Student: The target is a host attachment protein from Paracoccaceae, with this sequence: MEKLGLGTWVLVADGRKALFLRSISDKLKPELELVSKHEIDNPPDREHASAPPGKRSGGMGRKGSGVEERDLHGLAEERFAQDLAERLYKLSHRGELARLVIAAPPATLGVLRKAMHPAVAEAVSQEIAKTLTGHDLPSIEALLEADLAKT

The starting design is a 65-residue minibinder: MSKEEERLLRLKNYMKSSEKNRRLMEKAVERARARGYTIADDIEKISFEELAILDKVFHEVFDEE

Co-folded model of the target and the binder:
Amino acid sequence: MEKLGLGTWVLVADGRKALFLRSISDKLKPELELVSKHEIDNPPDREHASAPPGKRSGGMGRKGSGVEERDLHGLAEERFAQDLAERLYKLSHRGELARLVIAAPPATLGVLRKAMHPAVAEAVSQEIAKTLTGHDLPSIEALLEADLAKT
Amino acid sequence: MSKEEERLLRLKNYMKSSEKNRRLMEKAVERARARGYTIADDIEKISFEELAILDKVFHEVFDEE
């Protein structure tokens, strides 16, 4: 059974929300503190909930417009993950990022891998392809404990 | 390919990963050239030796924001 280790950073993220957590224990059971939380407003279903069923052609019926709002939604999630990678590099640059565990859905992990500076990538000890952002901190601790036990 | 070469290819991907990173690496290129290094104009043609130089200079440029 693996442990996080004291001072390990844990990034719990999805396409619109991220929790930067830090391990405060060297025991097998994870104990995490929340250091920062980041979130963007990127609702994918606003147009679906609107009265007009349109093809995103808004007021003037912009037929033939280029990249549509769906692509802008995906770009916002990509940009958010790129911002997370920058935040990780800031920690690394200050000498504060020795070990990193990332829990995120596969799409977010993919963007993060491409956007990571080599120094950040070298600090990553484990990637967990799960969306944990909907859980409270005790639940995240329990879920991480279970995943770490699987080795 | 060596582990160092794999690391440097990751740096190349990092340089292309966002507009901000691209601008920071452009500053690193300008600084490296001012120090007398030859750095290819085309990012796709930058050699591993040049990437290693840029990584060191990038560390300095990042401090300055």
């Amino acid at each position: 059974m693996e442990k996080l280790g004291l001072g390990t950073w844990v990034l719990v993220a999805d396409g619109r929300k991220a929790l930067f957590l830090r391990s405060i224990s060297d025991k097998l059971k994870p104990e995490l503190e929340l250091v920062s939380k980041h979130e963007i407003d990127n609702p994918p279903d606003r147009e679906h909930a609107s009265a007009p069923p349109g093809k995103r052609s808004g007021g003037m019926g912009r037929k033939g417009s280029g990249v549509e709002e769906r692509d802008l939604h995906g770009l916002a999630e990509e940009r958010f993950a790129q911002d997370l990678a920058e935040r990780l590099y800031k920690l690394s640059h200050r000498g504060e990022l020795a070990r990193l565990v990332i829990a995120a859905p596969p799409a977010t992990l993919g963007v993060l891998r491409k956007a990571m500076h080599p120094a950040v990538a070298e600090a990553v000890s484990q990637e967990i392809a799960k969306t944990l952002t909907g859980h409270d901190l005790p639940s995240i601790e329990a879920l991480l404990e279970a995943d770490l036990a699987k080795t | 390919m060596s582990k160092e070469e794999e690391r440097l290819l990751r740096l190349k991907n990092y340089m292309k990963s966002s507009e901000k990173n691209r601008r920071l690496m452009e500053k690193a290129v300008e600084r490296a050239r001012a120090r007398g290094y030859t750095i290819a104009d085309d990012i796709e043609k930058i050699s591993f030796e040049e990437l290693a130089i840029l990584d060191k200079v990038f560390h300095e440029v990042f401090d300055e924001e």

What site does it occupy?

Tutor: A mostly helical surface, including target Gln82, Glu86, Tyr89 and His93, and a stretch from Arg113 to Glu122 with a loop at Met116 and His117. The binder's first helix lies along that stretch, its second reaches Glu86, and its third covers Tyr89 and His93. All structures and binding outcomes here are computed predictions, not laboratory measurements.

Student: What happens with phenylalanine in place of the binder's Leu11 and tyrosine in place of Phe62?

Tutor: The pair is predicted to be tolerated, without gain, so the starting design stays. In the first helix, Leu11 rests against target Pro118, and the larger phenylalanine also reaches His117. In the third, tyrosine keeps Phe62's contacts with target Tyr89 and His93 but loses Lys90.

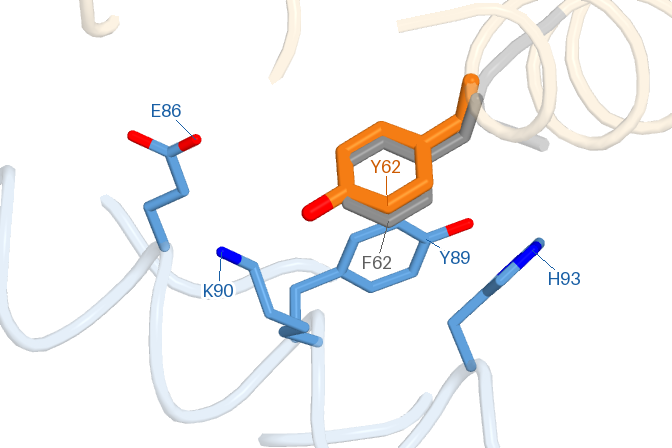
Tyrosine (orange) in place of binder Phe62 (gray), with target Glu86, Tyr89, Lys90 and His93 (blue). These views use one predicted model apiece and draw its polar contacts as dashes; only those that persist from model to model count as bonds in the text.

Student: And alanine in place of Ser17, with proline in place of Asp55?

Tutor: The modelled interface deteriorates. Ser17 has a backbone hydrogen bond to target Gln82 and touches Ala115, while Asp55 hydrogen-bonds to His117. The candidate cannot be placed reliably, so its contacts are unknown. Proline may disturb the third helix, but either mutation could be responsible.

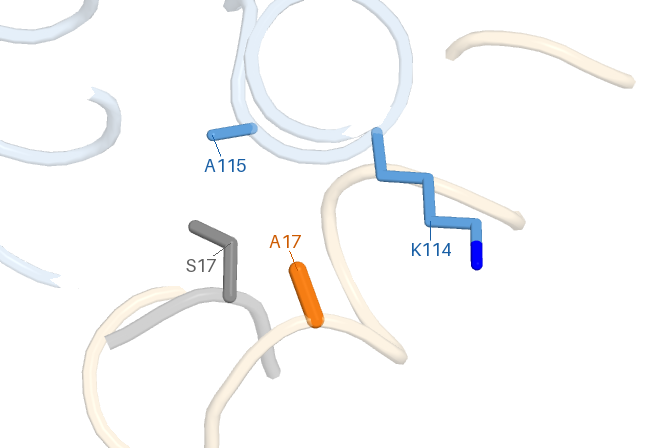
Alanine in place of binder Ser17, with target Lys114 and Ala115.

Student: What about serine in place of Asp63?

Tutor: The modelled interface is essentially unchanged, and the mutation is not kept. Asp63, in the binder's tail, lies against target His93 and hydrogen-bonds to it; serine only grazes it. Binder His59 gains a backbone hydrogen bond to His93 and Phe62 meets target Glu86, which may compensate.

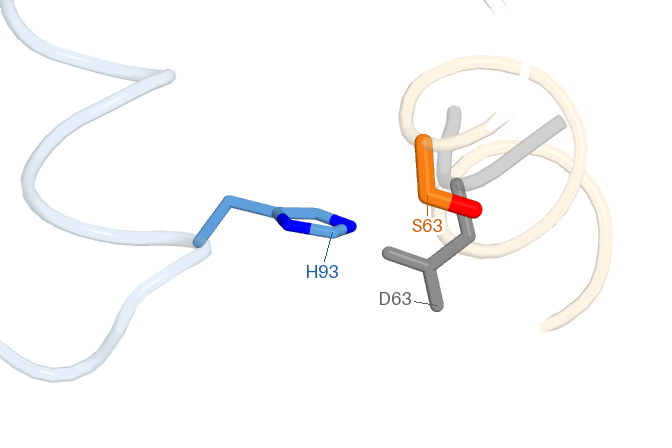
Serine in place of binder Asp63, with target His93.

Student: How does lysine in place of Arg10 fare alongside methionine in place of Leu11?

Tutor: Together they are predicted to be damaging. Both original residues sit against target Pro118, and Arg10 also touches Ala121. No dependable arrangement emerges for the candidate. Charge and hydrophobic character are preserved, so side-chain shape may matter here.

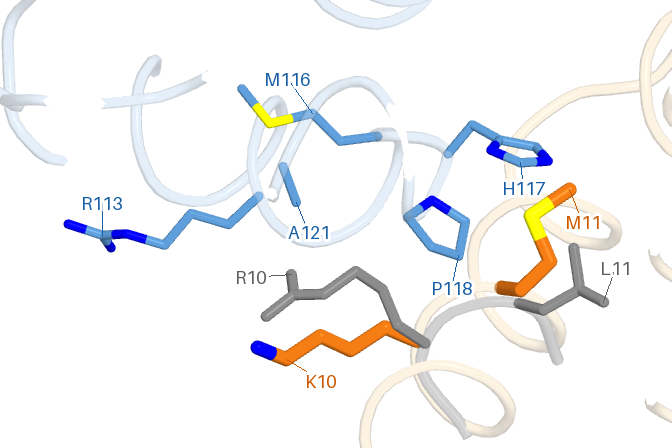
Lysine and methionine in place of binder Arg10 and Leu11, overlaid on the earlier pose, with target Arg113, Pro118 and Ala121.

Student: And asparagine in place of Ser17, with arginine in place of Lys20?

Tutor: The modelled interface improves, making this the best design so far. Asn17 keeps the backbone hydrogen bond to target Gln82, nestles against that residue, and hydrogen-bonds to Ala115's backbone, plausibly because its amide reaches farther than a hydroxyl. In the second helix, Arg20 preserves lysine's salt bridge to target Glu86, though not its packing. Binder Arg10 and Leu11 also gain contact with the target's loop. Neither mutation can be credited alone.

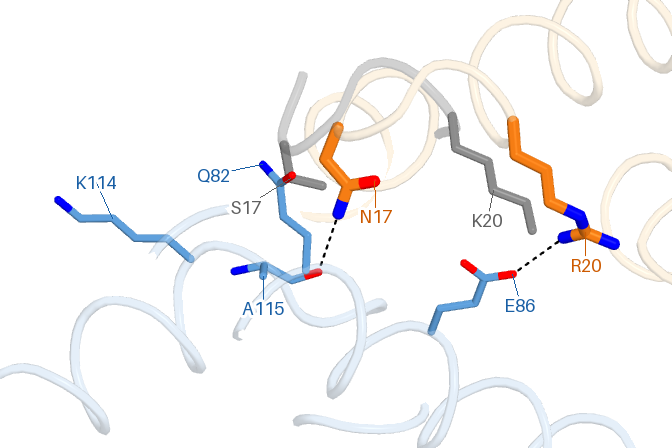
Asparagine and arginine in place of binder Ser17 and Lys20, with target Gln82, Glu86, Lys114 and Ala115.

Student: On that design, what does phenylalanine in place of Leu11 do?

Tutor: It is predicted to be severely damaging and is dropped. Leucine now touches both target His117 and Pro118, whereas phenylalanine leaves the binder's position uncertain. The ring was tolerated earlier in different company, so its effect seems to depend on the surrounding sequence.

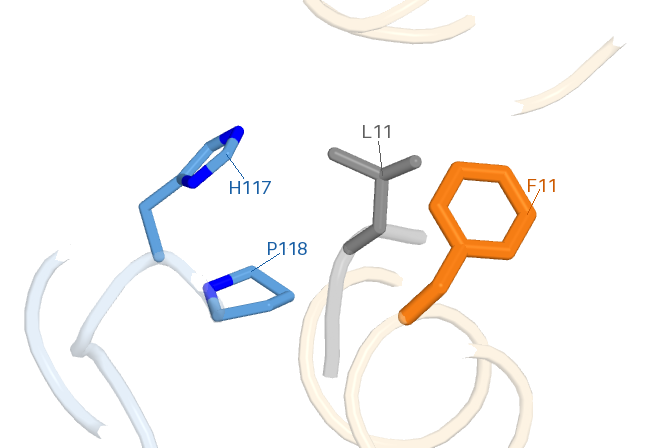
Phenylalanine in place of binder Leu11, with target His117 and Pro118.

Student: What about phenylalanine in place of Leu11 with glutamate in place of Asp55?

Tutor: This pair is predicted to be advantageous, and both carry forward. Phe11 covers target His117 and Pro118 as leucine did. Glu55 leans against His117 where aspartate made a hydrogen bond, and binder Asn17 loses its backbone bond to Gln82. Only glutamate separates this candidate from the previous one, so the longer side chain may help accommodate the ring, though the contacts do not show how.

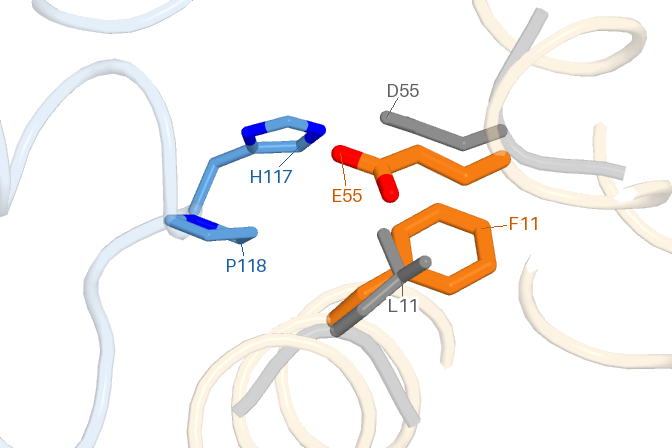
Phenylalanine and glutamate in place of binder Leu11 and Asp55, with target His117 and Pro118.

Student: Next, aspartate in place of Asn13 and tyrosine in place of Phe62?

Tutor: The modelled interface deteriorates sharply. Asn13, in the first helix, only brushes target Lys114, while Phe62 lies against Tyr89, Lys90 and His93. An acid near lysine might look attractive, but without a trustworthy placement for the candidate, the loss is unexplained.

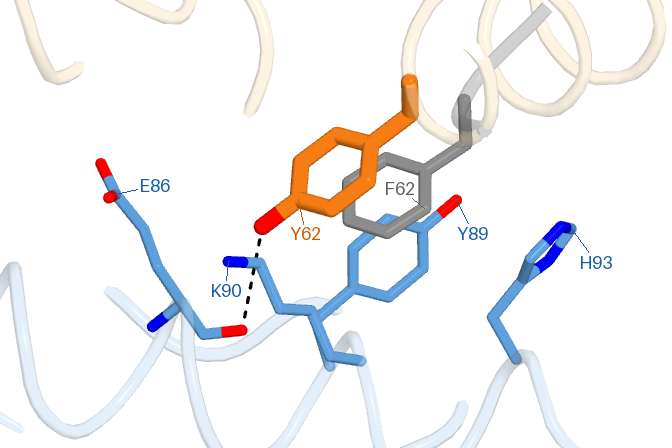
Tyrosine in place of binder Phe62, with target Glu86, Tyr89, Lys90 and His93.

Student: And leucine in place of His59, with valine in place of Phe62?

Tutor: They are predicted to be highly damaging. His59 hydrogen-bonds to target Tyr89 and has packing and a backbone hydrogen bond with His93, beside Phe62's contacts. The new complex is uncertain, but aliphatic side chains offer neither rings nor hydrogen bonds, which this aromatic patch may favor.

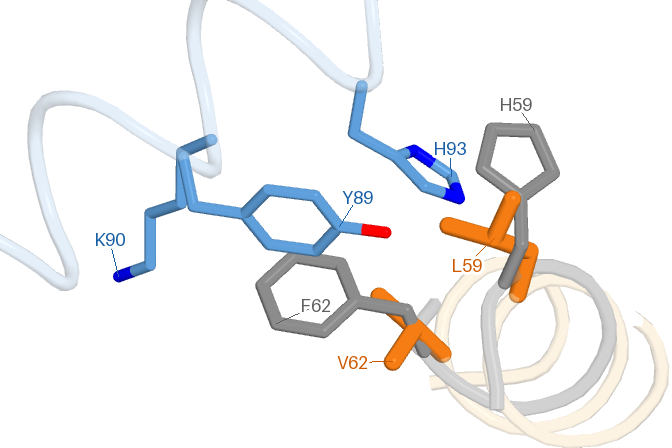
Leucine and valine in place of binder His59 and Phe62, overlaid on the earlier pose, with target Tyr89, Lys90 and His93.

Student: What comes of glutamine in place of Arg10 and isoleucine in place of Phe11?

Tutor: The modelled interface deteriorates greatly, leaving no reliable arrangement. Arg10 hydrogen-bonds to target Arg113's backbone and lies across Met116, His117, Pro118 and Ala121; Phe11 shares His117 and Pro118. The shorter replacements may not span that surface.

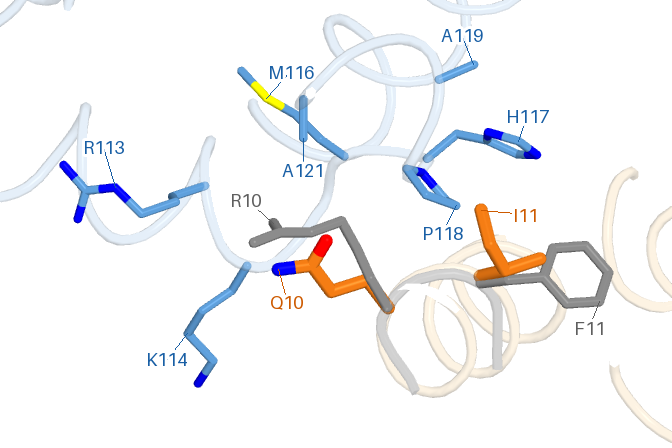
Glutamine and isoleucine in place of binder Arg10 and Phe11, overlaid on the earlier pose, with target Arg113, His117 and Pro118.

Student: How about isoleucine in place of Arg20?

Tutor: That mutation is predicted to be severely damaging. Isoleucine still touches target Glu86 but cannot form arginine's salt bridge. The likely cost is leaving a carboxylate beside hydrocarbon instead of a positive partner.

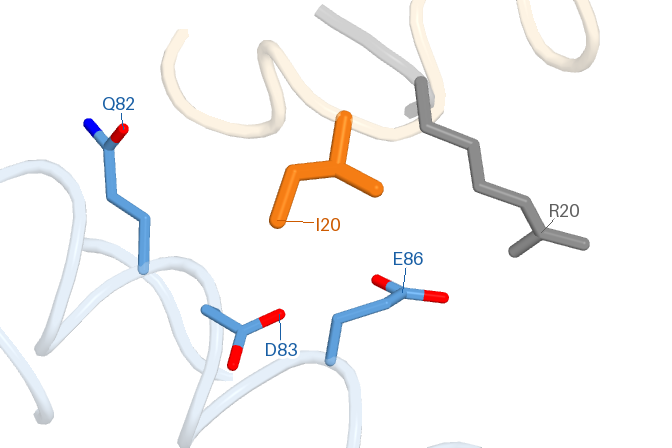
Isoleucine in place of binder Arg20, with the old binder overlaid on the new pose near target Gln82, Asp83 and Glu86.

Student: And valine in place of Arg7, with methionine in place of Arg10?

Tutor: Here the modelled interface deteriorates steeply. Arg7, in the first helix, touches target Pro118 and forms a salt bridge with Glu122. The candidate's placement is unresolved, but its nonpolar side chains can supply neither that bridge nor Arg10's bond to target Arg113, which may explain the loss.

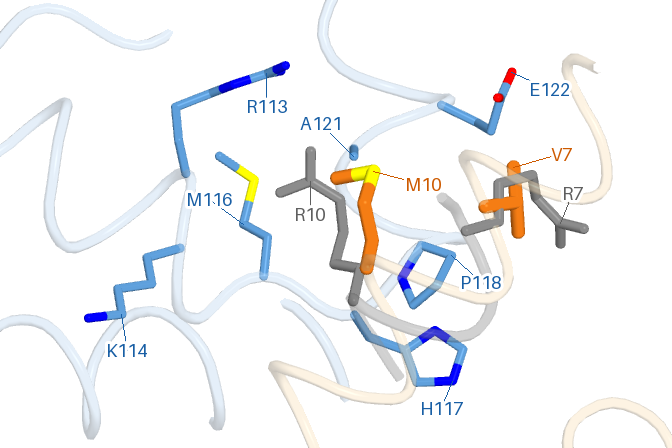
Valine and methionine in place of binder Arg7 and Arg10, with target Arg113, Pro118, Ala121 and Glu122.

Student: What does tyrosine in place of Met25 do?

Tutor: It is predicted to be advantageous and joins the best design so far. Neither residue at this second-helix position touches the target consistently, and binder Glu55 loses its packing against His117. The contacts do not explain the gain; an effect on the binder's own fold is possible.

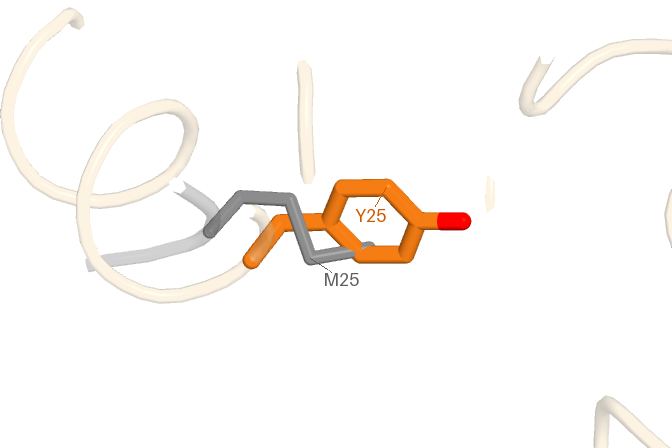
Tyrosine in place of binder Met25, with no target residue near enough to draw.

Student: What about serine in place of Asn17 and methionine in place of Glu55?

Tutor: The combination is predicted to be very damaging, with no settled position for the binder. Asn17 touches target Gln82 and bonds to Ala115's backbone, which serine may not reach. Glu55 only skims His117 and Pro118, but losing its charge could also matter.

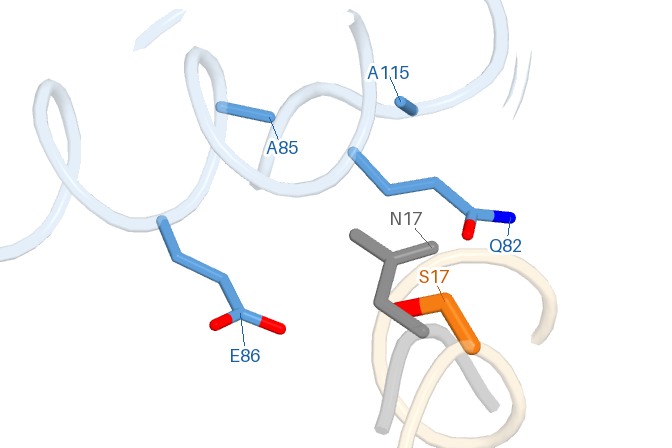
Serine in place of binder Asn17, overlaid on the earlier pose, with target Gln82, Ala85, Glu86 and Ala115.

Student: And leucine in place of Glu55, with tyrosine in place of Phe62?

Tutor: The modelled interface deteriorates drastically. Glu55 has little target contact to lose, while Phe62 still covers target Tyr89, Lys90 and His93. With the new contacts undetermined, the blame cannot be assigned.

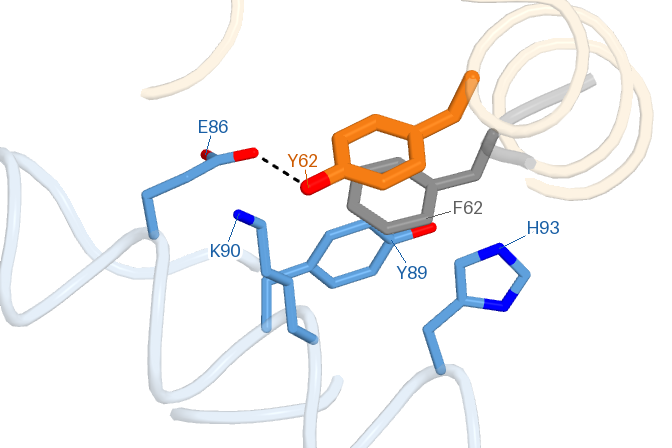
Tyrosine in place of binder Phe62, with target Glu86, Tyr89, Lys90 and His93.

Student: And asparagine in place of Ser18, with tyrosine in place of Phe62?

Tutor: With these the modelled interface improves, and both are kept. Ser18, in a binder loop, hydrogen-bonds to target Glu86, whereas Asn18 hardly reaches it. Tyr62 retains Tyr89 and His93, gives up Lys90, and both touches and hydrogen-bonds to Glu86. That glutamate also gains a hydrogen bond from binder Tyr14 and regains its salt bridge with Arg20. Replacing serine may free Glu86 for the tyrosine hydroxyl, which would fit the earlier Tyr62 candidates, all carrying Ser18, bringing no gain.

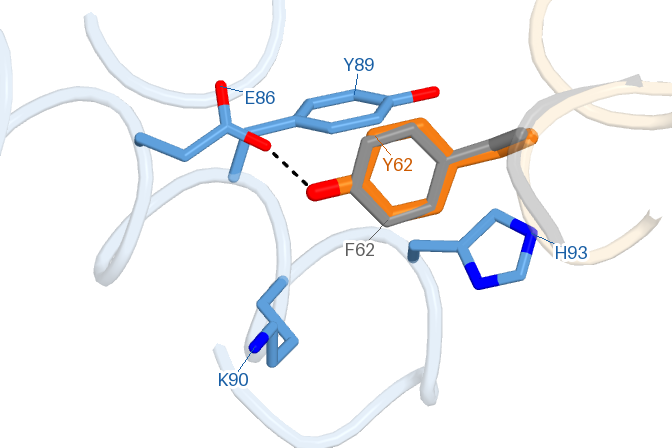
Tyrosine in place of binder Phe62, with target Glu86, Tyr89, Lys90 and His93.

Student: What happens with threonine in place of Asn21 and methionine in place of Tyr62?

Tutor: They are predicted to be strongly damaging. Asn21, in the second helix, and Tyr62 both hydrogen-bond to target Glu86. No credible complex emerges; threonine may be too short, and methionine lacks both the hydroxyl and the ring that meets Tyr89 and His93.

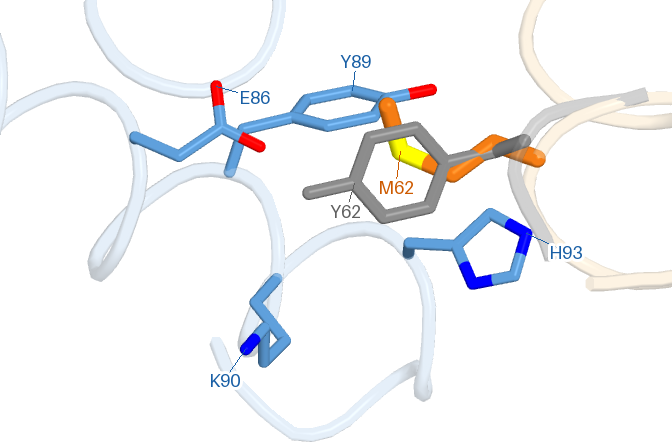
Methionine in place of binder Tyr62, overlaid on the earlier pose, with target Glu86, Tyr89, Lys90 and His93.

Student: Which design is best overall?

Tutor: The one carrying Phe11, Asn17, Asn18, Arg20, Tyr25, Glu55 and Tyr62. Its modelled interface is confidently placed and improves greatly on the start. Its sequence is: MSKEEERLLRFKNYMKNNERNRRLYEKAVERARARGYTIADDIEKISFEELAILEKVFHEVYDEE

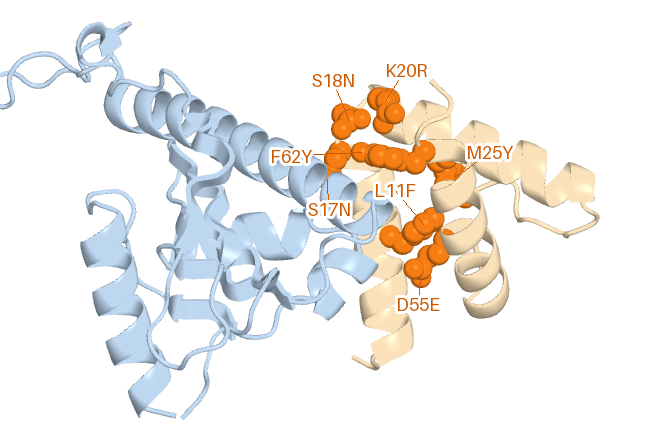
The final complex, with the target pale blue, the binder pale orange and side chains that differ from the start as orange spheres.

Student: What does this target want from a binder?

Tutor: The predictions favor surrounding target Glu86 with a positive charge at binder position 20 and hydrogen-bond donors at Tyr14, Asn21 and Tyr62. They favor rings at binder positions 58, 59 and 62 against target Tyr89 and His93. Along the first helix, they favor Arg7 paired with target Glu122, a hydrophobic residue at 11 over Pro118, and Arg10, Asn13 and Asn17 bonding to the target backbone from Arg113 to Ala115.

Context matters: Phe11 is favored together with Glu55, and Tyr62 together with Asn18, while Tyr25 helps without steady target contact. The clearest thing to avoid is trading the charge at 20 for hydrocarbon. Paired mutations also argue, less directly, against replacing the first helix's interface arginines, removing the rings at 59 and 62, or putting proline or a hydrophobic residue at 55.